# Reshaping an antibody against a helix-turn-helix protein

The target is an HTH cro/C1-type domain-containing protein. Its site is mostly helical, with hydrophobic side chains bordered by charged ones.

Target: MTNERSTSVWDALFDSPEEAENLRLRAKLMRVLTKMVRCWDLPQKDAARRLHLTQPRLSDLLNGKIDKFSLDALVNILAHTDLEVDFTVKKKSA

Starting antibody Fv: VH: EVQLVESGGGLVQPGGSLRLSCAASGFISIITISHWVRQAPGKGLEWVASIILNFGKTSYADSVKGRFTISADTSKNTAYLQMNSLRAEDTAVYYCARSGLSLYSDDESRLLSLDYWGQGTLVTVSS VL: DIQMTQSPSSLSASVGDRVTITCRASQSFSNWFAWYQQKPGKAPKLLIYSASKLASGVPSRFSGSRSGTDFTLTISSLQPEDFATYYCQQVDDKFRFTFGQGTKVEIK

Every structure and outcome here is computed, not measured. Numbering runs sequentially along each chain. Antibody residues are marked VH or VL, and unmarked residues belong to the target. Each mutant is built on and compared with the incumbent, the best design so far.

## VL V91F

VL V91, in CDR-L3, makes no steady target contact. Is phenylalanine positive, negative or null for affinity?

Prediction: Positive, most likely, and this mutant becomes the incumbent. The ring reaches A12 and L13, probably covering hydrophobic surface that valine leaves exposed.

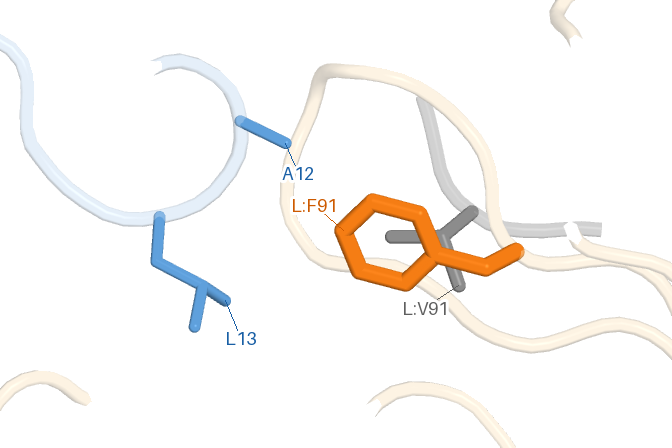
VL V91F beside A12 and L13, with the old side chain gray, the new orange and target residues blue. Each close-up shows one of several predicted models, with close polar atoms joined by dashes; the description keeps to bonds found in a majority of the models.

## VH L103P

VH L103, in CDR-H3, touches T34, N63 and G64. How does the proline mutant bind compared with the incumbent?

Prediction: About as tightly, so the incumbent stays. Proline retains only T34, suggesting that leucine's other contacts are dispensable.

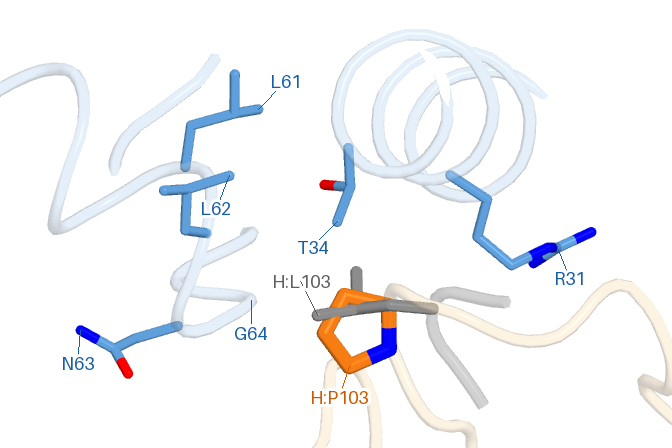
VH L103P near T34, N63 and G64.

## VH I30T/S105I/D106S, VL S28T

VH I30, in CDR-H1, touches A27, R31 and I66. VH S105 makes a backbone hydrogen bond to R31, while VH D106 and VL S28 only graze the target. What would you anticipate?

Prediction: A steep decline. VH T30 keeps only I66 and VH I105 loses contact, although VL T28 gains a backbone bond with N3. Lost hydrophobic packing may contribute, but no substitution is isolated.

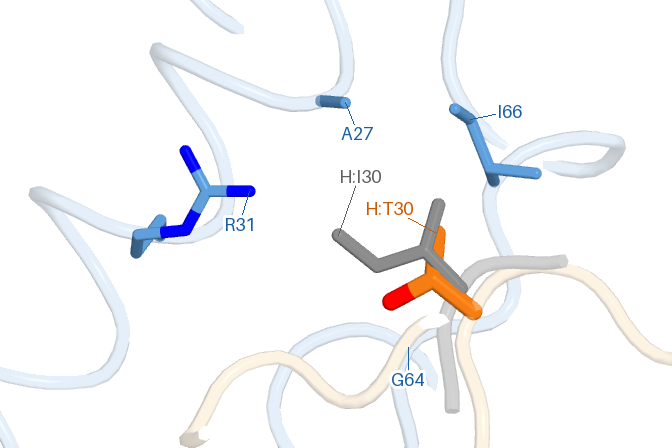
VH I30T near A27, R31 and I66.

## VH I28K/I31V/I33V, VL S28T

These CDR-H1 isoleucines touch N63, W10 and L13 respectively, and VL S28 skims the target's N-terminus. Is the set positive, negative or null?

Prediction: Negative, most likely. VH V31 keeps W10 and VL T28 reaches T2, but VH K28 hardly meets N63 and VH V33 loses L13. Thinner CDR-H1 packing is a plausible cause.

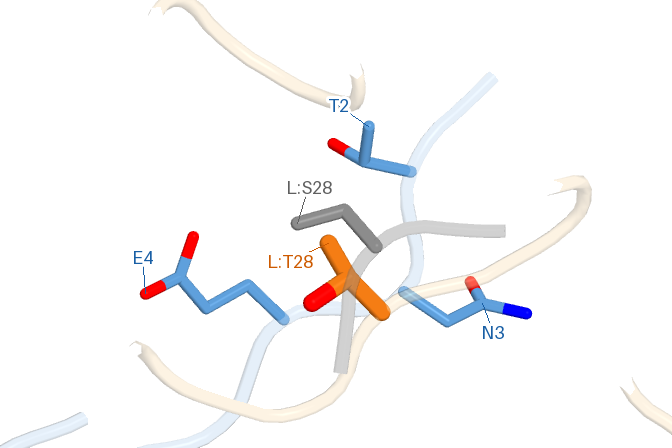
VL S28T near T2, N3 and E4.

## VH I31L

VH I31 rests against W10. How does binding with leucine compare?

Prediction: It is much the same, and isoleucine stays. Leucine touches both W10 and F14, so either isomer seems to suit this aromatic patch.

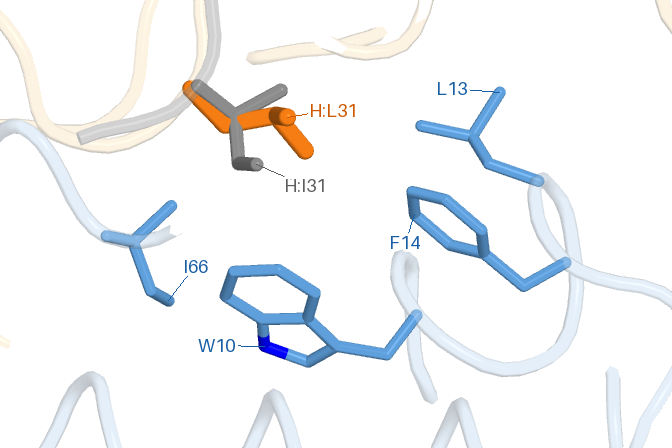
VH I31L near W10 and F14.

## VH F55W/L103K, VL S28Y/S30L

VH F55, in CDR-H2, contacts F14, L23 and I66, and VH L103 meets T34, N63 and G64. Both VL serines brush the N-terminus. What outcome would you expect?

Prediction: A large decline. VH W55 adds a hydrogen bond to E19, VH K103 bonds to the L62 backbone, and VL Y28 meets R5. However, R31 loses contacts with VH I30, VH S102 and VH E108, which may outweigh those gains.

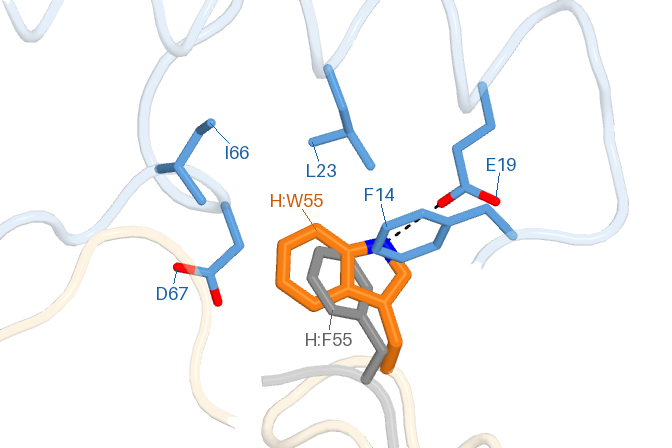
VH F55W near F14, E19, L23 and I66.

## VH Y104D

VH Y104 lies against T34 and R38. Would you rate aspartate positive, negative or null?

Prediction: Negative, most likely. Aspartate forms a salt bridge with R38, but the ring's packing disappears, as does the bridge from VH E108 to R31. The new charge pair apparently cannot repay these losses.

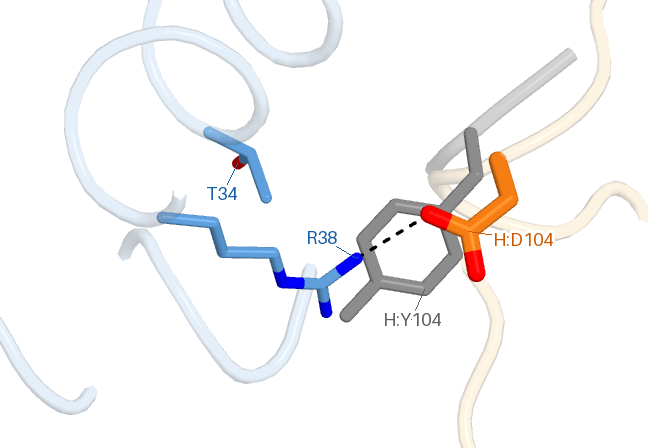
VH Y104D beside T34 and R38.

## VH L103E/E108P, VL W32F/F95R

VH L103 touches T34, N63 and G64, while VH E108 hydrogen-bonds to W10 and pairs with R31. VL W32 covers T7, S8, V9 and A12, and VL F95 touches L13. How does this mutant compare?

Prediction: It binds far more weakly. VH E103 pairs with R38 and VL R95 with D15, but VL F32 loses S8 and VH P108 loses both polar interactions. The proline is one suspect among four substitutions.

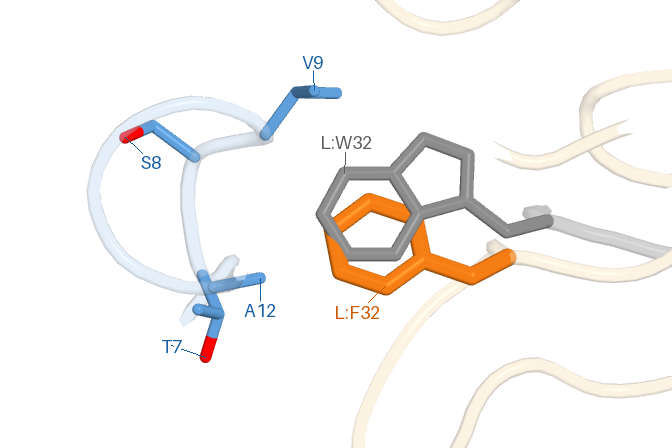
VL W32F near T7, S8, V9 and A12.

## VH K57H/G100V/L103P, VL F95R

VH K57, in CDR-H2, bonds to the L13 backbone and pairs with D15. VH G100 has no steady contact, VH L103 meets T34, N63 and G64, and VL F95 touches L13. What would you anticipate?

Prediction: An improvement, and all four substitutions enter the incumbent. VH H57 touches F14 and hydrogen-bonds to E19, while VL R95 takes over D15 and bonds to the backbone of A12 and L13. VH P103 keeps T34 and G64, and VH V100 makes no steady contact. Engaging both acidic residues may help, though the credit belongs to the set.

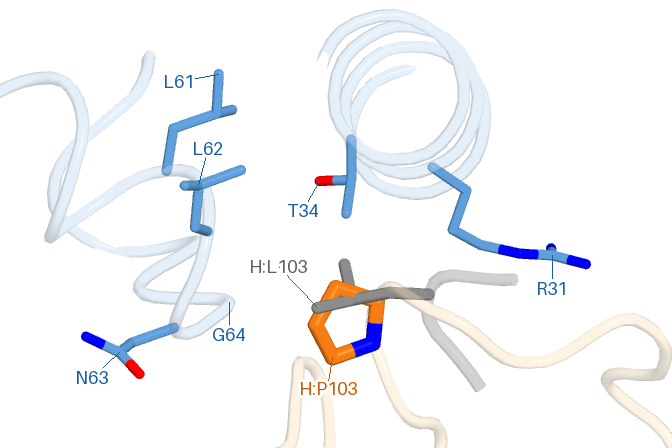
VH L103P near T34 and G64.

## VH H57N/L101F/Y104E/D106E

VH H57 contacts F14 and E19, VH L101 meets W10 and R31, VH Y104 covers T34 and R38, and VH D106 grazes R31 and K35. Is the combination positive, negative or null?

Prediction: Strongly negative, most likely. The glutamates pair with R38 and K35, but VH N57 loses E19, VH F101 trades R31 for G64, and VH I30 leaves R31 and I66. Disturbed packing may outweigh the added salt bridges.

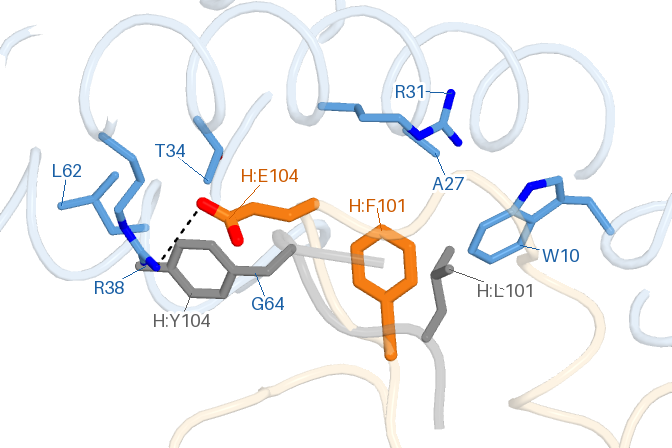
VH L101F/Y104E near W10, R31, T34 and R38.

## VH I28Q/I31Y/H57K, VL R95Y

VH I28 touches N63, VH I31 touches W10, and VH H57 meets F14 and E19. VL R95 engages A12, L13 and D15. How does this mutant bind by comparison?

Prediction: Much more weakly. VH Y31 adds A27 and I66 and VH K57 regains D15, but VH Q28 loses N63 and VL Y95 keeps only L13. VH I30 leaves I66 and VH L101 leaves W10, perhaps through crowding.

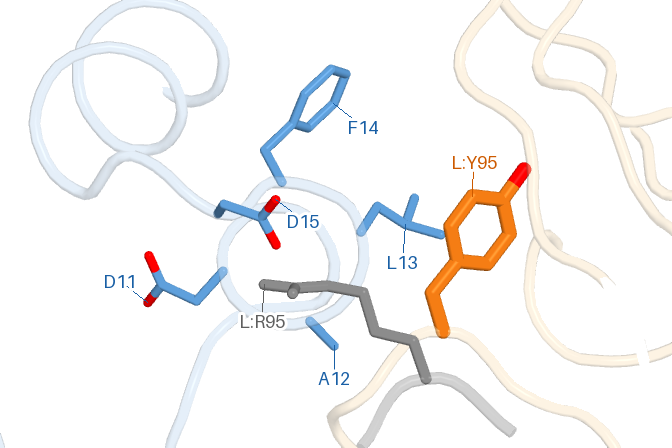
VL R95Y near A12, L13 and D15.

## VL R95K

VL R95 bonds to the backbone of A12 and L13 and pairs with D15. What would you expect from lysine?

Prediction: Essentially no change, so arginine stays. Lysine loses L13 but preserves the A12 bond and the D15 bridge, as a similarly long cation might.

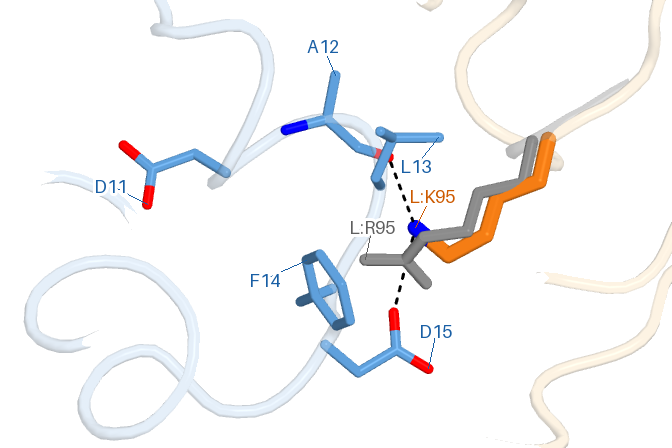
VL R95K near A12, L13 and D15.

## VL R95Y

Now tyrosine alone replaces the arginine facing A12, L13 and D15. Is that positive, negative or null?

Prediction: Null, most likely, and the incumbent stands. Tyrosine simply rests on L13, so the polar contacts appear optional. The decline in the earlier mutant carrying VL R95Y therefore probably involves its VH substitutions.

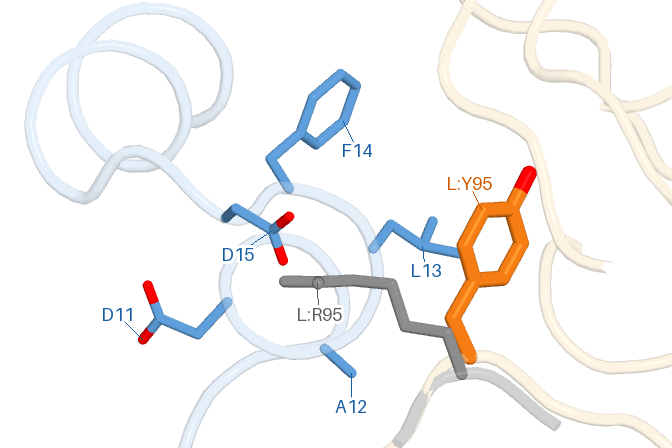
VL R95Y beside the stretch from D11 to D15.

## VH E108A

VH E108 lies against V9, W10 and R31, with a hydrogen bond to W10 and a salt bridge to R31. How does the alanine mutant compare?

Prediction: It binds more weakly. Alanine still touches V9 and W10 but makes neither polar interaction, and VH I30 and VH L101 also lose R31. The carboxylate may hold that arginine in place for packing.

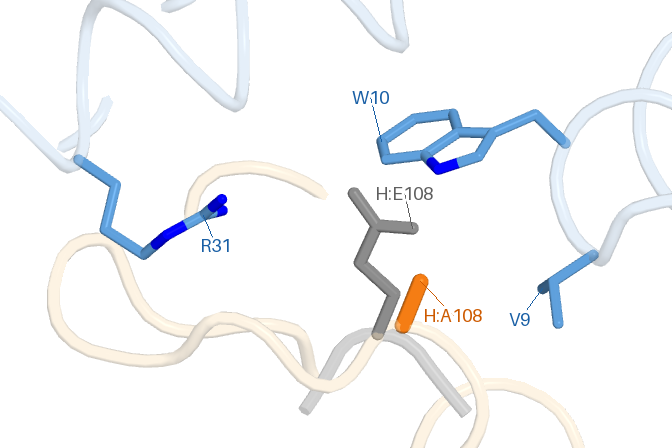
VH E108A near V9, W10 and R31.

## VH L101F

VH L101 sits against W10 and R31. If you tried phenylalanine alone, what would you anticipate?

Prediction: A large decline. The ring contacts W10, A27 and G64 but not R31, and VH I30 loses R31, G64 and I66. It seems to displace its neighbor, which could also explain the earlier combination containing it.

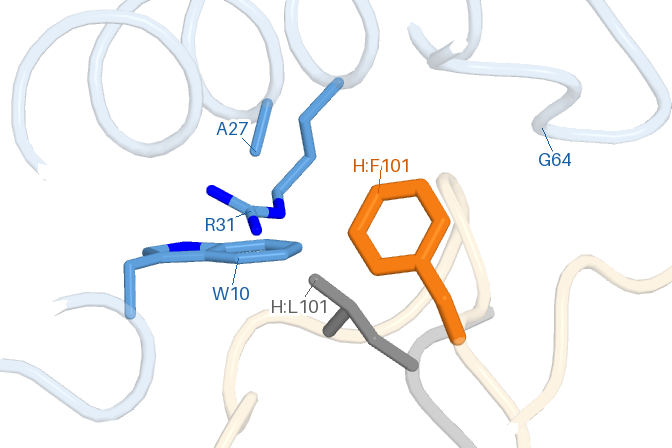
VH L101F near W10, A27, R31 and G64.

## VL F91M

VL F91 covers A12 and L13. Would you rate methionine positive, negative or null?

Prediction: Null, most likely, so phenylalanine stays. Methionine retains L13, which valine does not reach. Hydrophobic reach seems to matter more than aromaticity.

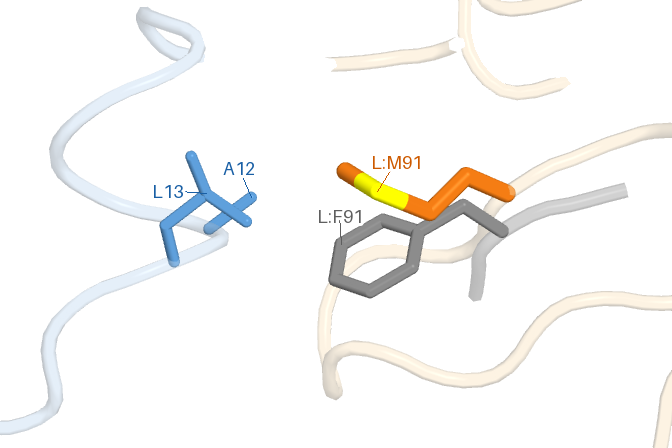
VL F91M beside A12 and L13.

## VH L101Q

Glutamine now replaces the leucine touching W10 and R31. How does binding compare?

Prediction: It is weaker. Glutamine loses W10 and only grazes R31, which VH I30 also loses. Together with phenylalanine's result, this suggests a need for both moderate size and hydrophobicity.

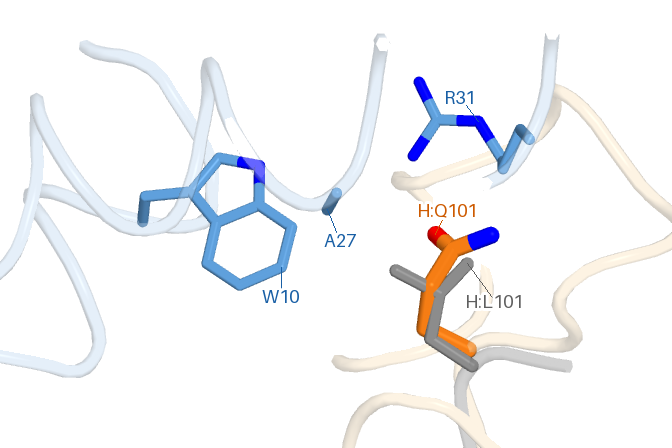
VH L101Q near W10, A27 and R31.

## VH K57H/G100V/L103P, VL V91F/F95R

These substitutions define the best design, which has a confidently modelled interface and is predicted to bind far better than the start.

Final sequence: VH: EVQLVESGGGLVQPGGSLRLSCAASGFISIITISHWVRQAPGKGLEWVASIILNFGHTSYADSVKGRFTISADTSKNTAYLQMNSLRAEDTAVYYCARSVLSPYSDDESRLLSLDYWGQGTLVTVSS VL: DIQMTQSPSSLSASVGDRVTITCRASQSFSNWFAWYQQKPGKAPKLLIYSASKLASGVPSRFSGSRSGTDFTLTISSLQPEDFATYYCQQFDDKRRFTFGQGTKVEIK

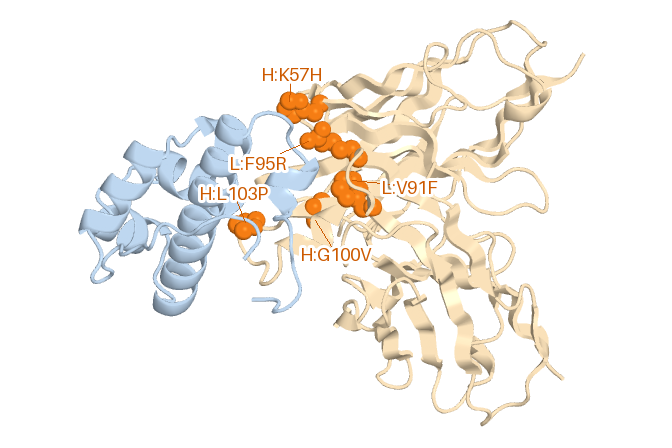
The final complex, with the target pale blue, the antibody pale orange and substituted side chains as orange spheres.

So what does this target want? Around W10 and R31, the predictions favor a medium aliphatic residue at VH 101 and glutamate at VH 108, with isoleucine or leucine at VH 31. VH I30 probably supports this cluster, although it is never changed alone. Against T34 and R38, they favor tyrosine at VH 104.

Near L13, they favor a long hydrophobic side chain at VL 91, while VL 95 accepts arginine, lysine or tyrosine. VH H57, VH V100, VH P103 and VL R95 show a predicted benefit only as a group.

The predictions argue against an aromatic or polar residue at VH 101, removing the VH 108 carboxylate, and adding salt bridges at the expense of established packing.